The target was a Cupin 2 conserved barrel domain-containing protein from Mycosphaerellaceae: MADFDWKRERKVIRGPFPFFDDTMIFELLDVDESEATALMRITYKGNDPLLKKGRGHPLVPPLHLHFKQTETFNVIQGEMAIVTGWGEEEKILRPDNTPFDVIPMLPHTPYCYGGDQDTIVLIRAHPAAENDPLGAVFFEHLFRLLDEAHRAKKAPDGIQVMVMQHATDSALVMLPSHAWLGSLRWRIPWLFQAGLANLGWLMGYTPEIKRFMHVD

The starting design was a 90-residue minibinder with three helices: MDEEQFKEAADNIEELIELVEEYMEKYKDSGDITDKDAKNFEEMLELLYDMKEILKKYKKDGDYDEFKEELRELVFKRFDKFFKRFFFFR

Modelled complex:
């Protein structure tokens, strides 16, 4: 479990997939299970009007956290923003200040706000958690669901999002927070997510979306 | 129907109702709650109580098809609107 080799040439196992009116190219890279549960390469197109929406971009999730896994961002080219912490502090990520670790329990929202050049970022989810991985299937299906909703000009199916998000041992942070609220800041959103996810299971939802299982 | 998943959902709904009510009291006492936050919490509680009633009805009657239909109706009528507010208005 030494240092992760960010410069190693890696096979693309899924993609490239252009999403969100070609504002984003998504690729899943081959990686050993002992080193990551998912390794993604995301290319944000430079000078793209959709990216000028910043946090309004349809890919950008609400503030959220992961209970047991780290997400590490390594910017290869360009720059991106990441909002972190309960105070929602914005940081600009560049090649010279990454890799950047989003440690367990740290709320975050990554996004790109449209610079002059393409932004290329590698994102690694680690370590492996046999039962609750932020895995390759989760990321591909989530992006496909969001892209599908974007093309249909609709919000994504909220129950489906809760079912798949809950399976990754994560929580959406949907409530305002102050330090004096303690653990309520994440326990309430998690319980809300868990309740809806469990009801989704009862309604026949699954974390892996069947219509996306056979798409190239 | 998985009895374990049903029990887990019911227990989760009860715990969540208690925590949301505790959270709202703390926020009201602090004076930090906005009209938007208050409305969101009230709608969340209303949704949770409706879910609780559906679960109670199923436990008593055991009609799985009716249970699924009621949950589906609640989801499409209430939760999607609530989720859109949280997801797209942050």

The site on the target was largely hydrophobic, spanning a helical stretch that included Ile188, Phe192 and Leu202, a patch around Ile159 and Met162, and a loop carrying Pro176 and Trp180. All structures and binding effects here were computed, not measured in a laboratory. Each step mutated the parent sequence, meaning the best binder so far, and the contact partners named are always target residues.

The first step combined N12E, E15M and V75L. Binder Asn12 had grazed the target, Glu15 had formed a salt bridge with Arg187, and Val75 had touched Ile159. Per the model, binding moved downward. No reliable pose emerged, so the missing salt bridge was only a possible cause.

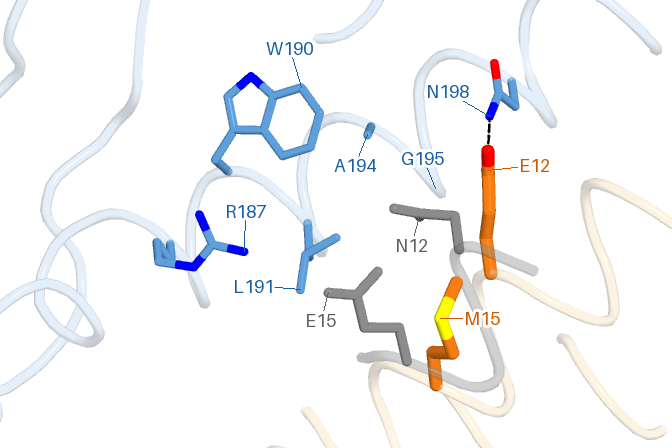
N12E and E15M near target Arg187 and Leu191, with old side chains gray, new ones orange and target residues blue. Here and below, any dashes link polar atoms that lie close in one sampled model; the text counts only contacts that most of the models share.

Next came L16M, F67L and K84N. Binder Leu16 had nestled against Ile188, Leu191 and Phe192, Phe67 against Leu202, and Lys84 against Ala155. Under this variant, the predicted interaction was disfavoured. The binder's placement became uncertain, perhaps because the new side chains fitted less snugly.

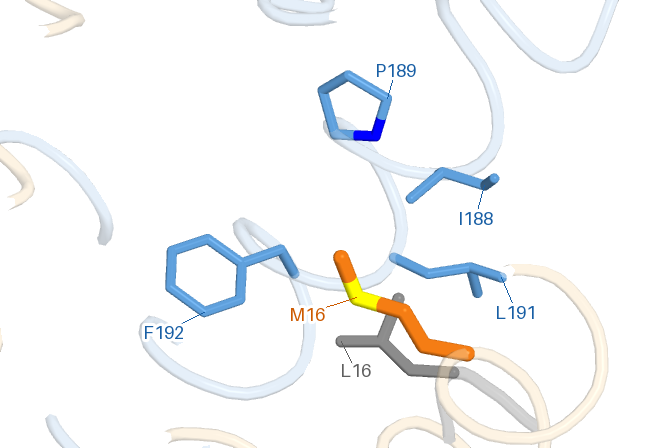
L16M beside target Ile188, Leu191 and Phe192.

Y23Q, Y64P and F82L replaced three aromatics. Binder Tyr23 and Tyr64 had hydrogen-bonded to the backbones of Pro176 and Leu202, respectively, and Phe82 had touched Phe192. The mutations made predicted binding weaker. No dependable pose resulted, though proline may have disturbed the third helix.

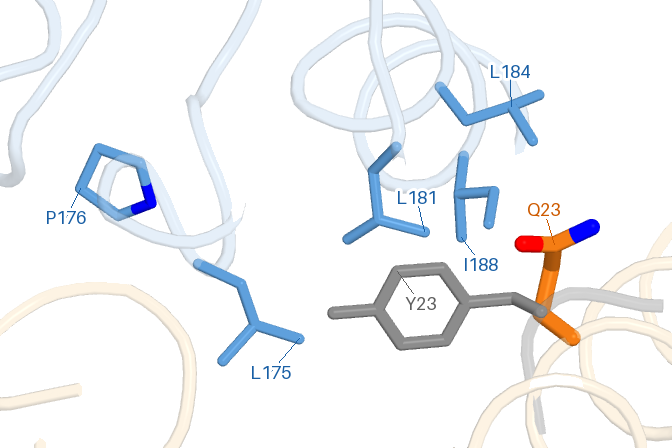
Y23Q near target Pro176, Leu181 and Leu184.

Y23L was then tried alone. Besides its hydrogen bond, binder Tyr23 had contacted Leu181, Leu184 and Ile188. Modelled binding roughly held, and the parent sequence stayed. Leucine retained the Leu181 contact, suggesting that the hydrogen bond was dispensable.

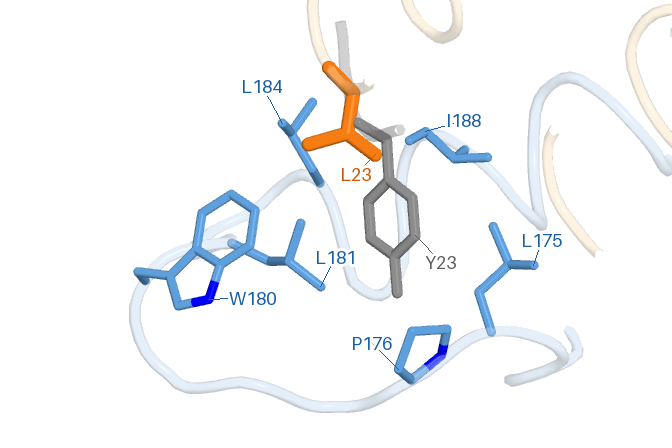
Y23L near target Pro176, Leu181 and Ile188.

E22Q, F86L and F87A followed. Binder Glu22 had brushed Leu184, while Phe86 and Phe87 had rested on Met174 and Pro62. Bearing these mutations, the binder was predicted to bind about as strongly, and they were not kept. Leu86 still reached Met174, and binder Phe88 moved onto Pro62, possibly covering for the small Ala87.

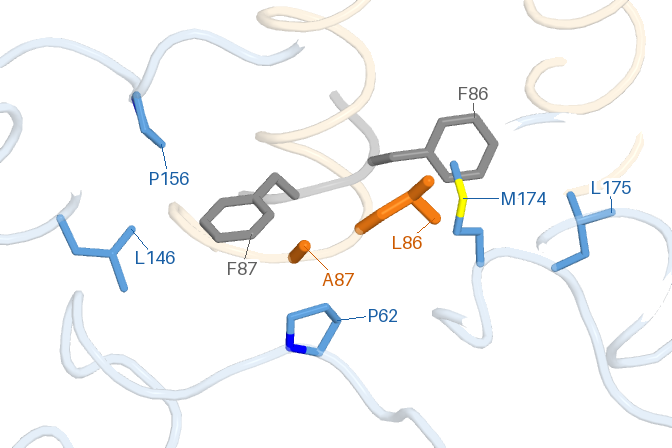
F86L and F87A near target Pro62 and Met174.

The next step paired S30V with F67I. Binder Ser30, in a loop, had touched Trp180, and Phe67 had met Leu202. For this variant, predicted binding deteriorated. The pose was unresolved, but both variants replacing Phe67 had now fared worse, hinting that its ring mattered.

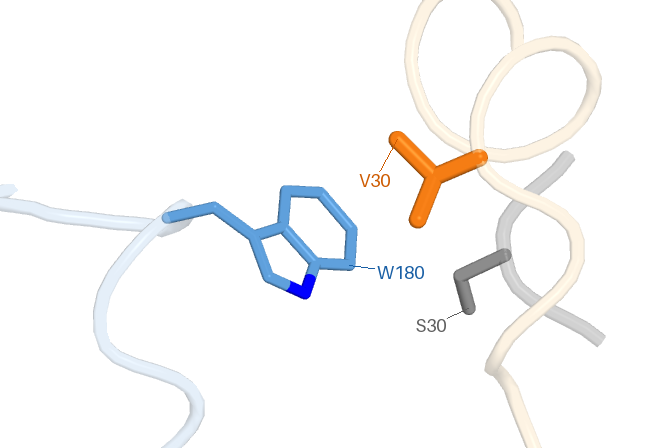
S30V beside target Trp180.

R72K and F83P both fell in the binder's third helix, where Arg72 had touched Met203 and Phe83 had covered Gly158, Val161 and Met162. In the model, binding declined. There was no trustworthy pose; proline plausibly disrupted the helix as well as removing a ring.

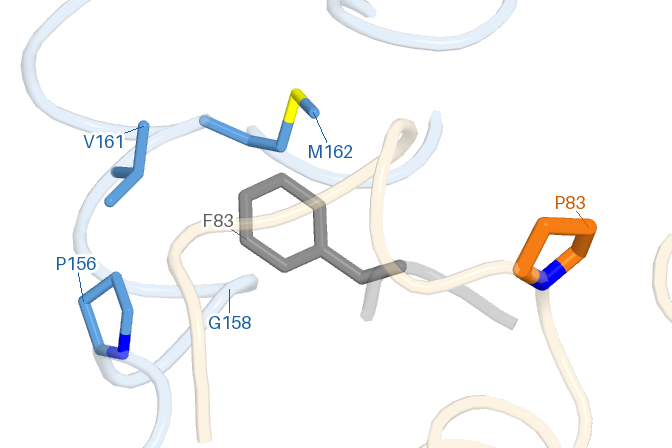
F83P, overlaid on the earlier pose, near target Gly158, Val161 and Met162.

E22I, Y23R and Y27W altered the binder's first helix. Glu22 and Tyr23 had bordered Leu184, and Tyr27 had contacted Pro176, His178 and Trp180. With these mutations, the computed interaction was disfavoured. New contacts could not be assigned, although arginine's charge may have suited the target's leucines poorly.

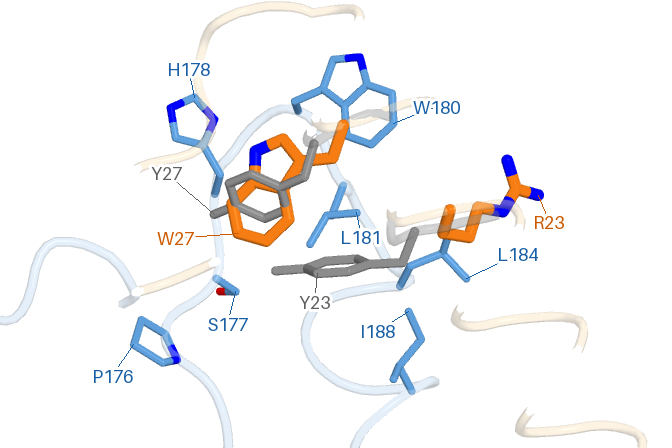
Y23R and Y27W near target Pro176, Trp180 and Leu184.

N40W changed a second-helix asparagine that had made no consistent target contact. It made predicted binding stronger and entered the parent sequence. Binder Trp40 lay against Pro176, probably because its broad ring could span the gap and stack on proline. Elsewhere, binder Gln5, Phe6 and Ala9 gained contacts, while Tyr23 lost its hydrogen bond.

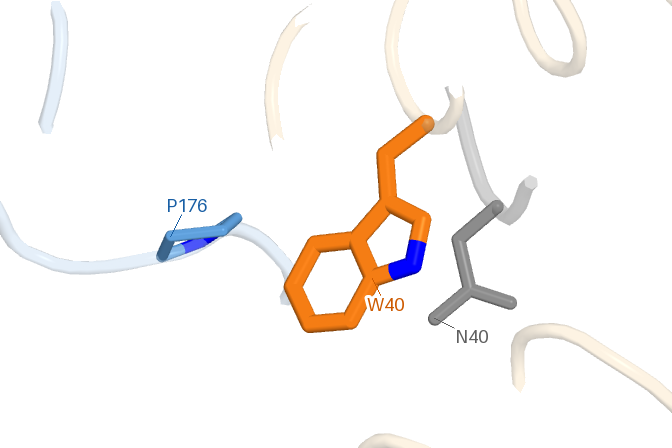
N40W beside target Pro176.

Then came F79E, in the third helix. Binder Phe79 had sat among Gly158, Met162, Phe192 and Leu196. Predicted binding worsened. The pose shifted and Glu79 only skimmed Ala155 and Pro156, consistent with the cost of burying a charge in a hydrophobic pocket.

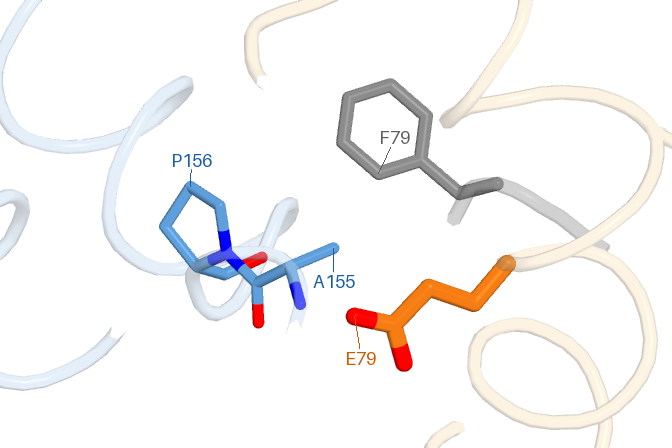
F79E near target Ala155 and Pro156, with the old binder overlaid on the new pose.

F41L, R72E and R90Q arrived together. Binder Phe41 had touched Leu175 and Ile188, and Arg72 had touched Met203. Arg90 had formed a salt bridge with target Glu88 and a hydrogen bond to the Leu175 backbone. With these mutations, the binder was expected to bind far less strongly. It could not be placed reliably, and lost packing and lost charge pairing could both have contributed.

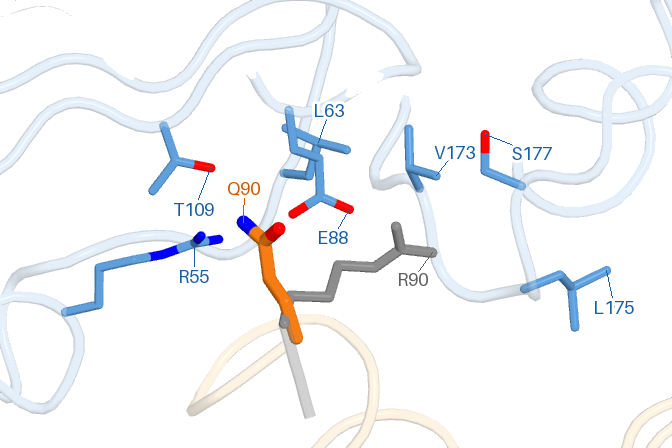
R90Q, overlaid on the earlier pose, near target Glu88 and Leu175.

L19F enlarged a first-helix leucine that had leaned on Leu184. For this variant, modelled binding deteriorated. Phe19 met Leu191 instead, and binder Tyr27 and Ile33 lost interactions with Trp180, so the bulkier ring may have nudged the helix.

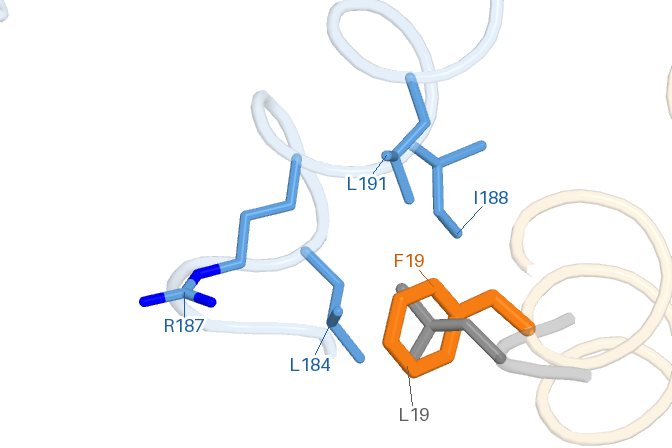
L19F among target Leu184, Arg187 and Leu191.

F41E returned to the binder ring that had contacted Leu175 and Ile188. Per the model, binding fell. Glu41 found no lasting partner, presumably because a carboxylate prefers water to those nonpolar side chains.

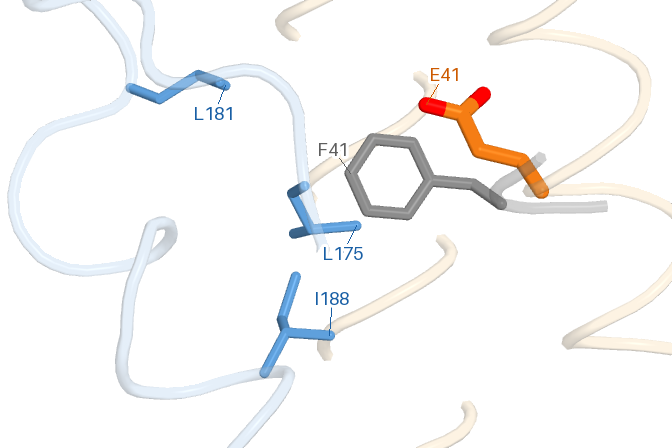
F41E near target Leu175, Leu181 and Ile188.

Q5H and Y27H changed opposite ends of the first helix. Binder Gln5 had hydrogen-bonded to Asn198 and touched Trp201 and Leu202, while Tyr27 had held Trp180 through packing and a backbone hydrogen bond. Under this variant, the predicted interaction was strongly favoured, and both mutations were carried forward. His5 lay against Asn198, Trp201 and Leu202, His27 had no stable contact, and binder Phe79 gained Ile159. A ring beside Trp201 may have helped, but neither mutation was tested alone.

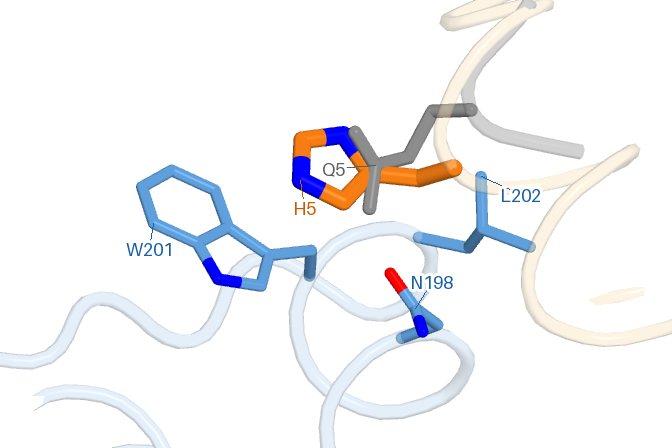
Q5H beside target Asn198, Trp201 and Leu202.

D2N, E8A and K77D each altered a charge. Binder Asp2 had grazed Leu202, Glu8 had touched Asn198, and Lys77 had lacked a regular partner. The trio made predicted binding stronger and joined the parent sequence. The new side chains made little or no contact, but binder His5 gained a hydrogen bond to Asn198. Trimming Glu8 may have made room for it, though the contacts could not single out a cause.

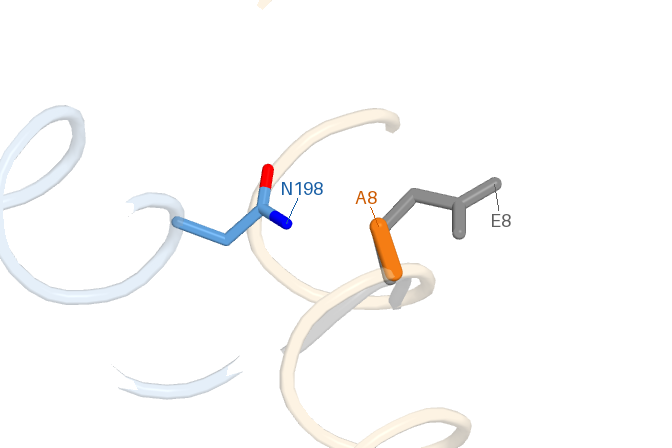
E8A beside target Asn198.

R72K, F79E and F86L revisited the third helix. Binder Arg72 had touched Met203, Phe79 had filled the pocket around Met162 and Phe192, and Phe86 had reached Pro62 and Met174. Computed binding worsened sharply. In a shifted pose, Lys72 kept Met203, Glu79 hydrogen-bonded to the Gly158 backbone, Leu86 met Phe192, and binder Trp40 left Pro176. F79E was the likeliest cause, having also lowered predicted binding alone.

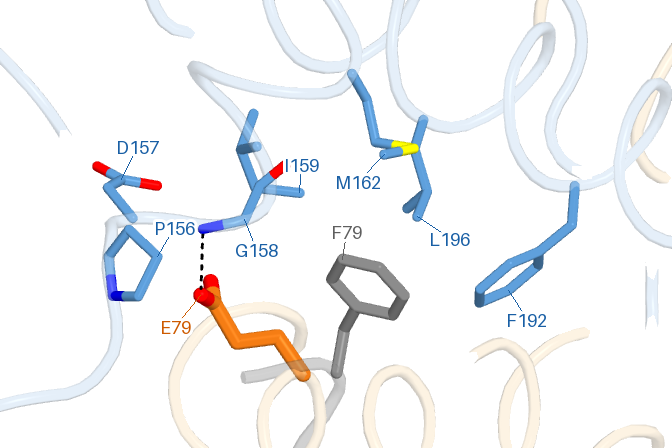
F79E near target Gly158, Met162 and Phe192.

The best design, predicted to bind far better than the start, carried D2N, Q5H, E8A, Y27H, N40W and K77D: MNEEHFKAAADNIEELIELVEEYMEKHKDSGDITDKDAKWFEEMLELLYDMKEILKKYKKDGDYDEFKEELRELVFDRFDKFFKRFFFFR

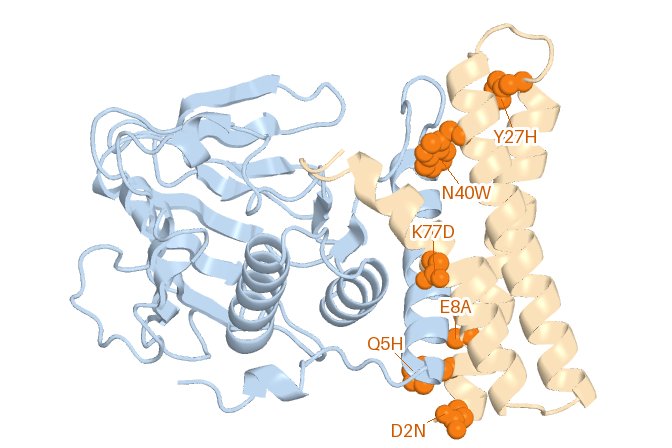
The final complex, with the target pale blue, the binder pale orange and mutated side chains as orange spheres.

The predictions favoured a broad hydrophobic face with aromatic anchors. Binder Phe79 occupied the pocket by target Met162 and Phe192, and Trp40 covered target Pro176. Single mutations supported both, along with a nonpolar side chain at binder position 41 and leucine over phenylalanine at 19. Binder Leu16, Phe67 and Phe83 also carried contacts, but were changed only in groups. At the rim, the preferred combination put histidine at binder position 5 and a small residue at 8, next to target Asn198, while position 23 accepted leucine as well as tyrosine.

The predictions argued most clearly against negative charge at binder positions 41 and 79 and extra bulk at 19. More tentatively, they also argued against proline in the third helix.